The target, an ABM domain-containing protein from unclassified Lentisphaerota: MSDKDMITLVVPIRSRSDKKDAVRKRLVELAGQTVKEEGNICYNVHEEVAAPGDFIIYEKWKNQSALDFHMEQEYLKSFLSDGTELLREEIKGIFCKSLN

The starting nanobody: QVQLQESGGGLVQAGGSLRLSCAASGHDFLGYRMGWFRQAPGKEREFVGAIRWGGSSTSYADSVKDRFTISRDNAKNTVYLEMNNLKPEDTAVYYCAAGNLYTINLKEVDAVDYWGQGTQVTVSS

The two are predicted to dock like this:
Amino acid sequence: MSDKDMITLVVPIRSRSDKKDAVRKRLVELAGQTVKEEGNICYNVHEEVAAPGDFIIYEKWKNQSALDFHMEQEYLKSFLSDGTELLREEIKGIFCKSLN
Amino acid sequence: QVQLQESGGGLVQAGGSLRLSCAASGHDFLGYRMGWFRQAPGKEREFVGAIRWGGSSTSYADSVKDRFTISRDNAKNTVYLEMNNLKPEDTAVYYCAAGNLYTINLKEVDAVDYWGQGTQVTVSS
């Protein structure tokens, strides 16, 4: 496994104000399934202390094939299909280079 | 913001081959799914095929399966559509398309975030 192939992804999730408890629960469940994937290096969900209901997911994947596999999982697709009802913004992943 | 520019269109005889290119510029393309659509005169724009970064997952419309191949050159930020065994019904304006990584179904026109300008492909009998 090469560091050149690893993918680091930071994903803000912005719940609707009346849906924050539901989104929190869904993200914890999603993380529980995701960490079982062979290609997942980490999947850490954080809630912003100053903005309850706003979350940040820090993810690392072994390579592009691992991320592609994750994006096809039904538990992820199920969450994404509920996005209009649960979230105030579209989800955008931010691809990052690790500096240490 | 992603900007997309197609090239490589033209006139080709039935049974021939053509390669389209889509040069992408702007921000990092790792966060996008890339694809091709086409629009024949008087018809709605339709899905042709899509590819993820690195080329590990491709999908194609049934009408072009086994004849068209999508590939990607990350060094050139370019996506290609290799079209073989072309038929008159393949005549259309071909559009490069990009959608968010989290877009469930890039196969729909409404799922596309960015469009290219289009390049004309004409297949003569």
């Amino acid at each position: 496994m090469s560091d050149k192939d690893m993918i680091t992804l930071v994903v803000p999730i912005r719940s609707r104000s009346d849906k924050k408890d539901a989104v929190r629960k869904r993200l914890v469940e999603l993380a529980g399934q995701t960490v079982k994937e062979e290609g997942n290096i980490c999947y850490n969900v954080h809630e912003e202390v100053a903005a309850p209901g706003d979350f940040i997911i820090y993810e690392k994947w072994k390579n592009q094939s691992a991320l592609d596999f994750h994006m096809e999982q039904e538990y992820l697709k199920s969450f994404l299909s509920d996005g209009t009802e649960l979230l105030r913004e579209e989800i955008k992943g931010i691809f990052c280079k690790s500096l240490n | 913001q992603v900007q997309l520019q197609e090239s490589g269109g033209g006139l080709v005889q039935a049974g021939g081959s053509l390669r389209l290119s889509c040069a992408a510029s702007g921000h990092d393309f790792l966060g996008y799914r890339m694809g091709w659509f086409r629009q024949a005169p008087g018809k709605e724009r339709e899905f042709v095929g899509a590819i993820r970064w690195g080329g590990s997952s491709t999908s194609y419309a049934d009408s072009v399966k086994d004849r068209f191949t999508i590939s990607r050159d990350n060094a050139k930020n370019t996506v290609y559509l290799e079209m073989n065994n072309l038929k008159p019904e393949d005549t259309a304006v071909y559009y490069c398309a990009a959608g968010n990584l989290y877009t469930i179904n890039l196969k729909e026109v409404d799922a596309v975030d960015y469009w290219g300008q289009g390049t004309q492909v004409t297949v003569s009998s």

The site combined a helical stretch from target Q64 to S81, strand residues including L9 and V11, and a loop from E90 to F95. Residues are numbered sequentially along each chain, without antibody conventions. All structures and binding effects were computed, and none was measured. The starting nanobody, which could not be placed reliably on the target, served as the first lead.

## Mutant 1: R52V and Y102R

The R52V/Y102R mutant was compared with the starting design, and its predicted binding was judged worse. The swaps removed a positive charge from CDR2 and added one to CDR3. Neither design had a dependable pose, so contacts could not explain the difference.

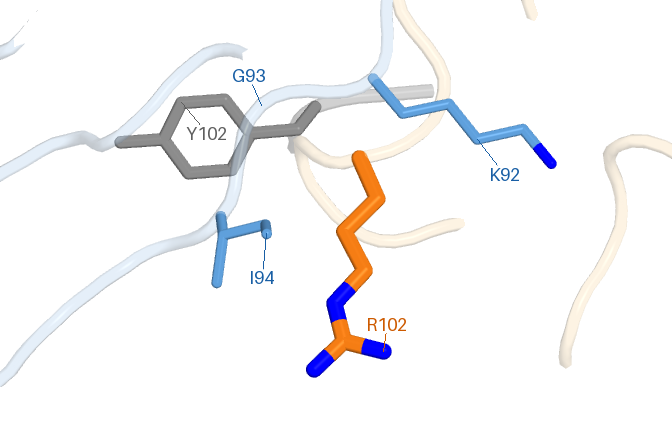
Y102R near target K92, G93 and I94, with the old binder overlaid on the new pose (old side chain gray, new orange, target blue). Dashes in these pictures mark polar contacts in a single prediction; the text follows the consensus of the predictions, so the two can differ.

## Mutant 2: L101M

The modelled affinity of L101M came out far ahead of the starting design's. A well-defined pose emerged, with the CDR3 methionine resting against target L67, M71 and F95. Unbranched and flexible, methionine may have fitted this hydrophobic patch more readily than leucine. This mutant became the current lead.

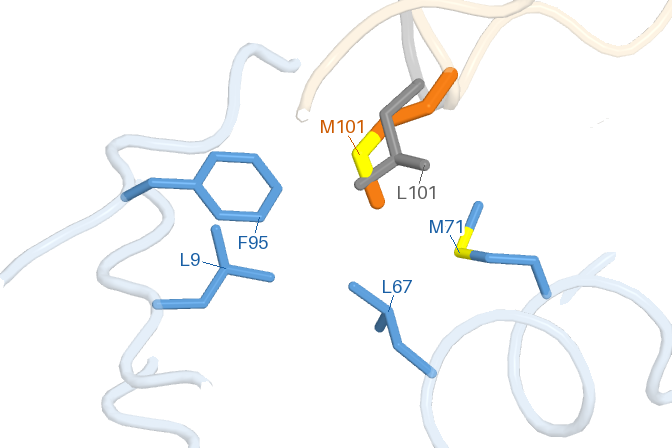
L101M beside target L9, L67, M71 and F95.

## Mutant 3: S57N and Y102M

Scoring S57N with Y102M suggested much poorer binding. In the lead, CDR2 residue S57 only grazed target E72, whereas Y102 lay against target V11, M71, L80, I91 and K92. The mutant had no reliable pose. Loss of the aromatic ring was the likelier cause, although the swaps were not separated here.

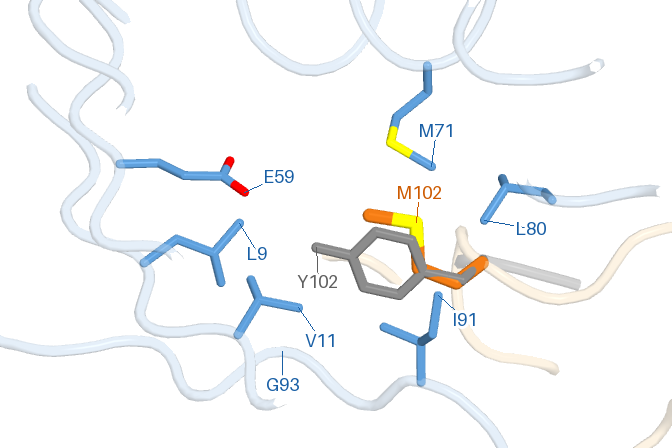
Y102M overlaid on the earlier pose, near target V11, M71, L80 and I91.

## Mutant 4: S57Y and E108D

The S57Y/E108D mutant was predicted to bind far better than the current lead. Where serine had brushed target E72, tyrosine spread across D68, F69 and E72, plausibly covering the helix with its broad ring. CDR3 position 108 made no lasting contact with either side chain.

Elsewhere, binder W53 gained target I7 and F95, and N74 formed a hydrogen bond to Q64. Binder S56 and N100 lost hydrogen bonds, and Y102 left V11. Both swaps were carried forward.

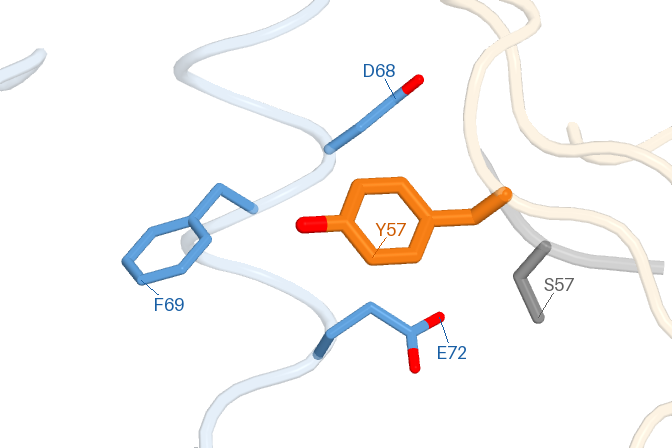
S57Y beside target D68, F69 and E72.

## Mutant 5: G54L

In predicted affinity, G54L fell far behind the current lead. The CDR2 glycine had made a backbone hydrogen bond to target D68. Leucine lay against Q64 instead, and neighboring W53 lost target I7, Q64 and L67. Binder N100 regained its bond to the I91 backbone, but D113 came near the like-charged target E90. The added bulk probably displaced a closely fitting loop.

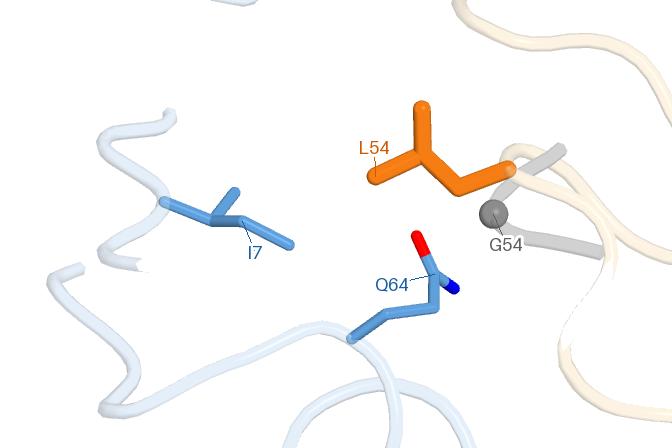
G54L near target I7 and Q64, with the old binder overlaid on the new pose.

## Mutant 6: R52G

Calculations on R52G suggested poorer binding. The arginine had lain along target D68, M71 and E72, forming a salt bridge with E72; glycine made only a glancing contact with D68. Binder R33 took up a salt bridge to E72, which may have softened the loss without replacing the long side chain's packing.

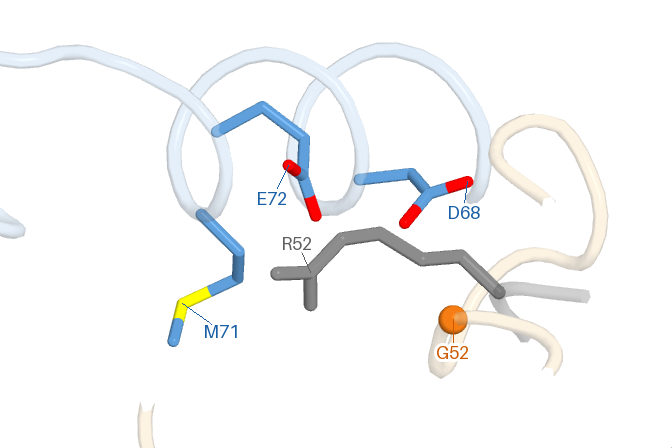
R52G beside target D68, M71 and E72.

## Mutant 7: Y102V

Set against the current lead, Y102V was judged far worse in computed binding. The tyrosine had bridged target M71 and L80 on the helical side and I91, K92 and G93 in the loop. With valine, no trustworthy pose remained. Hydrophobicity alone seemed insufficient, presumably because valine was too short to span the gap.

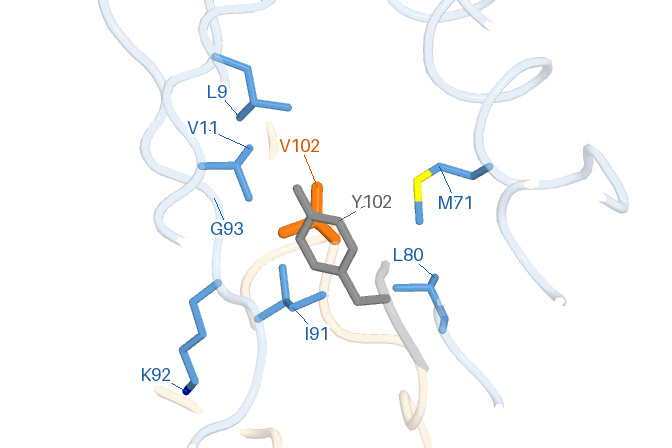
Y102V near target M71, L80, I91, K92 and G93.

## Mutant 8: L106I

The expected affinity of L106I came out ahead. Neither side chain at this CDR3 position touched the target consistently, so contacts did not explain the gain. Moving the branch closer to the backbone might have influenced the loop's shape. The swap joined the current lead.

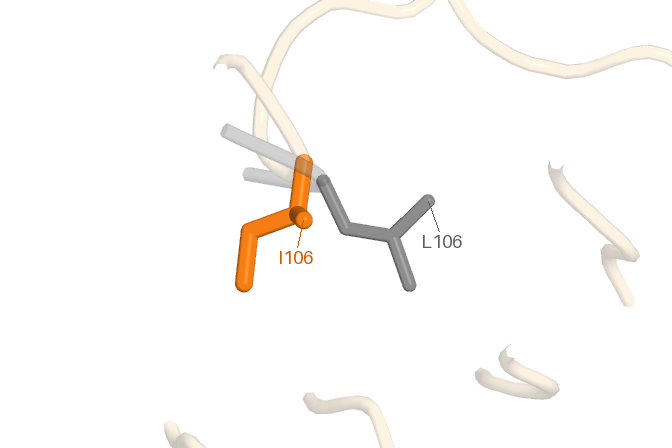
L106I, with no target residue close enough to be drawn.

## Mutant 9: G55E and Y102F

Modelling G55E with Y102F pointed to much weaker binding. Phenylalanine kept most of the tyrosine's partners, exchanging target G93 for V11. In CDR2, glutamate lost the glycine's backbone hydrogen bond to target D68 and put a negative charge near that acidic residue. Binder N74 also lost its bond to Q64. The glutamate looked the more disruptive swap, but a cost from removing the tyrosine hydroxyl could not be excluded.

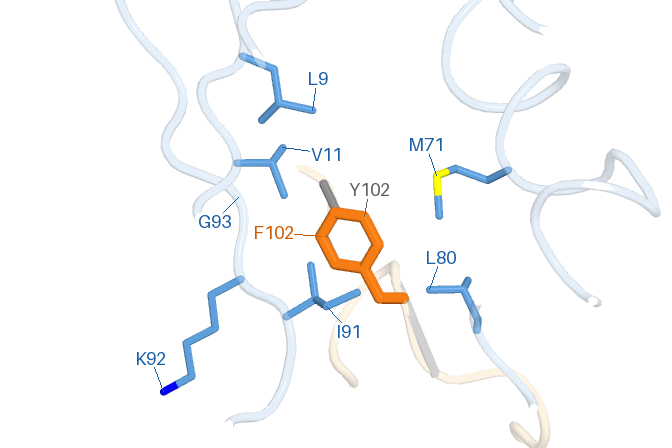
Y102F among target V11, M71, L80, I91 and K92.

## Mutant 10: Y102M

When Y102M was assessed alone, its predicted binding was far worse than the current lead's. Methionine retained target L80 and I91 but lost M71, K92 and G93. The flexible side chain that suited position 101 apparently could not replace a broad, rigid ring one residue along.

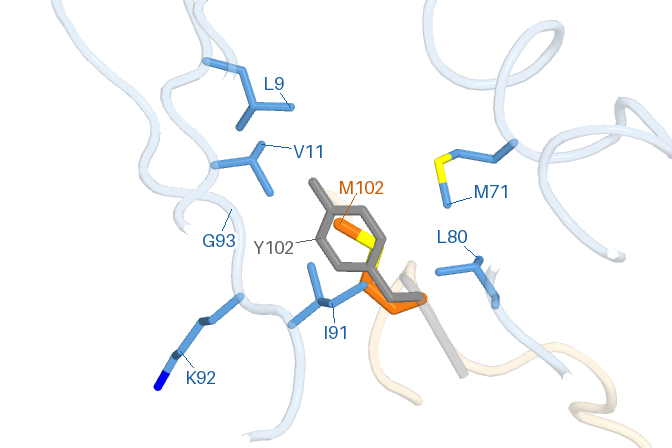
Y102M near target M71, L80, I91, K92 and G93.

## Mutant 11: I104P

The computed affinity of I104P trailed the current lead's by a wide margin. The CDR3 isoleucine had rested against target L80 and S81, while proline reached only L80. Besides offering less surface, proline restricts the backbone and lacks an amide hydrogen, so it may have distorted the loop carrying M101 and Y102.

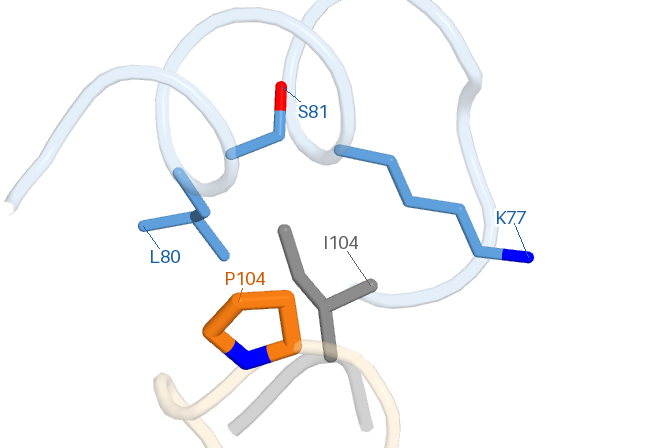
I104P beside target K77, L80 and S81.

## Mutant 12: G54H and N100Y

Scoring G54H with N100Y suggested much poorer binding. In the lead, G54 was hydrogen-bonded through its backbone to target D68, and CDR3 residue N100 lightly touched I91. With rings at both positions, the nanobody could not be placed with confidence. Crowding at position 54 would agree with the leucine result, though either swap could have contributed.

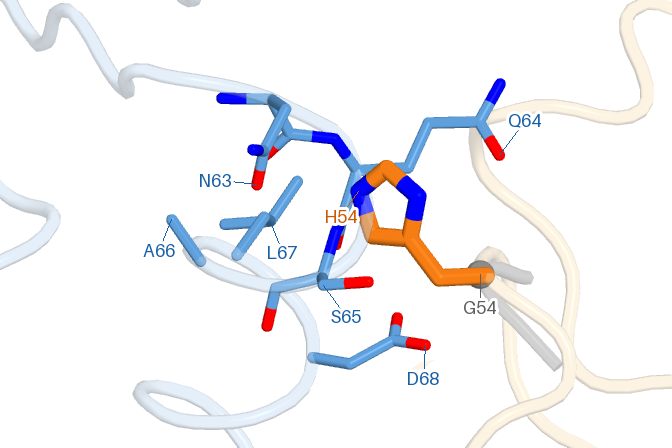
G54H overlaid on the earlier pose, near target Q64, S65, L67 and D68.

## Mutant 13: N100Y and Y102L

The N100Y/Y102L mutant was judged far worse than the current lead in modelled binding. It replaced both the asparagine beside target I91 and the ring between M71, L80 and the target loop, and it had no settled pose. Leucine may have shared the shortcomings of valine and methionine, and a tyrosine two positions earlier did not compensate.

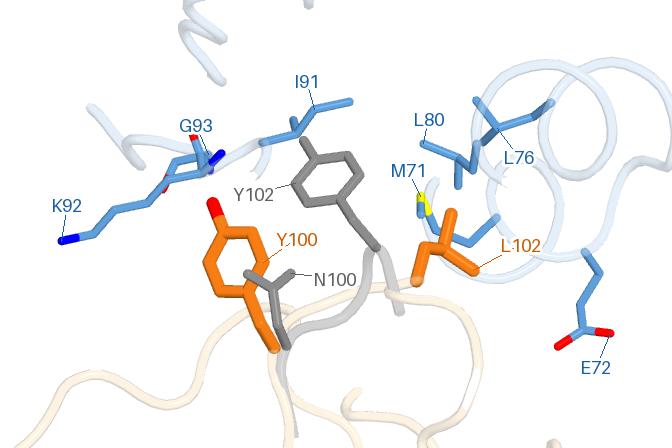
Y102L and N100Y overlaid on the earlier pose, near target M71, L80, I91 and K92.

## Mutant 14: Y57S

Reverting position 57 with Y57S left the predicted affinity far behind. Contact with target D68, F69 and E72 shrank to a faint touch on E72. Binder G54 and G55 also lost their backbone hydrogen bonds to D68, and W53 left I7. Because D108 remained, this mutant isolated the tyrosine's value and suggested that its ring helped seat the rest of CDR2.

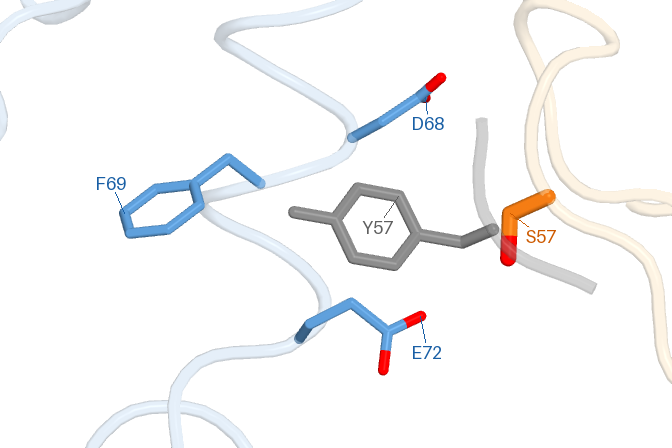
Y57S beside target D68, F69 and E72.

## Mutant 15: G54I

Calculations on G54I indicated much weaker binding. Glycine had brought the backbone within hydrogen-bonding distance of target D68, whereas isoleucine gave no reliable pose. Taken with leucine and histidine, this implied a need for either glycine's small size or its backbone freedom.

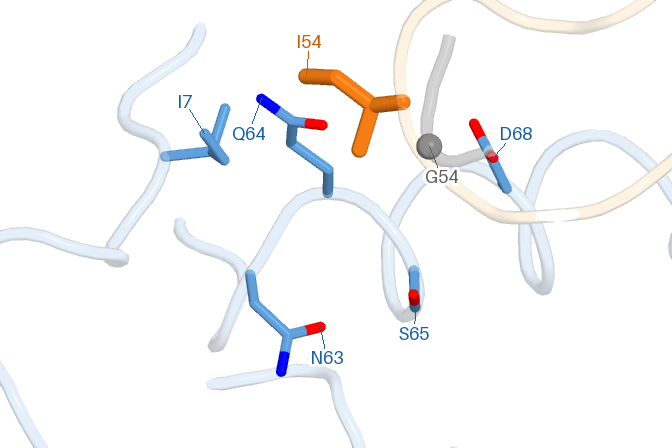
G54I overlaid on the earlier pose, near target I7, Q64, S65 and D68.

## Mutant 16: G31M and S56Y

Compared with the current lead, G31M with S56Y was predicted to bind worse. In CDR1, methionine turned a marginal contact with target F95 into packing against K92 and F95. In CDR2, tyrosine rested on target S65, where serine had skimmed S65 and D68. Binder G55 lost its backbone hydrogen bond to D68. The extra packing brought no net benefit, and neither swap could be singled out.

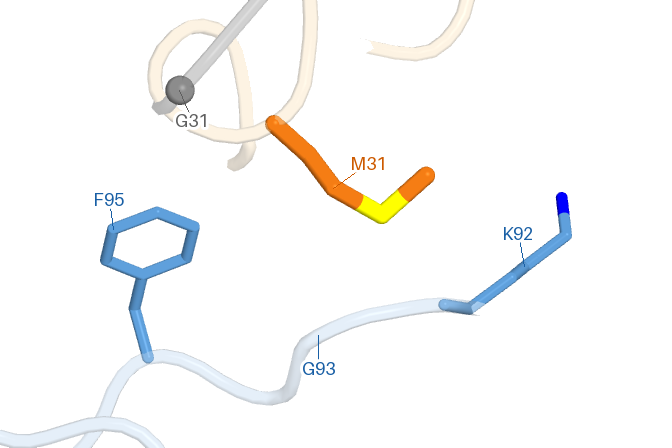
G31M beside target K92, G93 and F95.

## Mutant 17: W53H and V109P

The modelled affinity of W53H with V109P came out ahead of the current lead's. The CDR2 tryptophan had touched target I7, Q64, L67 and F95, while the smaller, more polar histidine kept only Q64. Binder G55 and N74 lost hydrogen bonds, and Y102 left G93. CDR3 position 109 had no steady contact before or after.

These losses did not explain the gain. Proline may have stiffened CDR3, or histidine may have eased crowding, but neither was tested alone. Both swaps were kept.

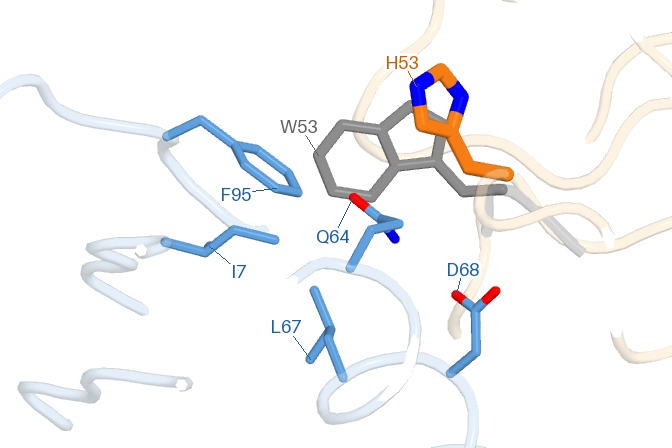
W53H near target I7, Q64, L67, D68 and F95.

## What the target favored

The best design carried W53H, S57Y, L101M, L106I, E108D and V109P. It had a well-defined modelled interface and was predicted to bind far better than the start.

Its sequence: QVQLQESGGGLVQAGGSLRLSCAASGHDFLGYRMGWFRQAPGKEREFVGAIRHGGSYTSYADSVKDRFTISRDNAKNTVYLEMNNLKPEDTAVYYCAAGNMYTINIKDPDAVDYWGQGTQVTVSS

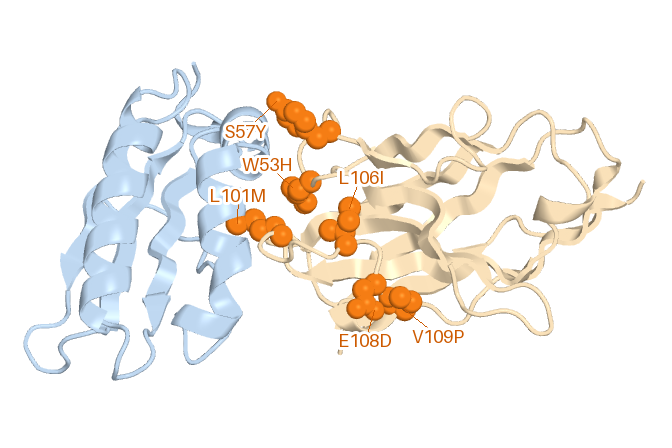
The final complex, with the target pale blue, the binder pale orange and side chains that differ from the start as orange spheres.

The predictions favored hydrophobic packing from CDR3: a flexible methionine at 101 against target L67, M71 and F95, a tyrosine at 102 among M71, L80, I91 and K92, and an isoleucine at 104 against K77 and L80. Alongside these, binder N100 hydrogen-bonded to the I91 backbone and L30 rested on F95.

In CDR2 they favored arginine at 52 for packing and a salt bridge with target E72, glycine at 54 for a backbone hydrogen bond to D68, and tyrosine at 57 across D68, F69 and E72. Histidine at 53 was accommodated beside Q64.

They argued against bulk at 54, non-aromatic residues at 102, proline at 104 and shrinking residue 52 or 57. Glutamate at 55, tyrosine at 100 and larger residues at 31 and 56 were also disfavored, though only in paired swaps.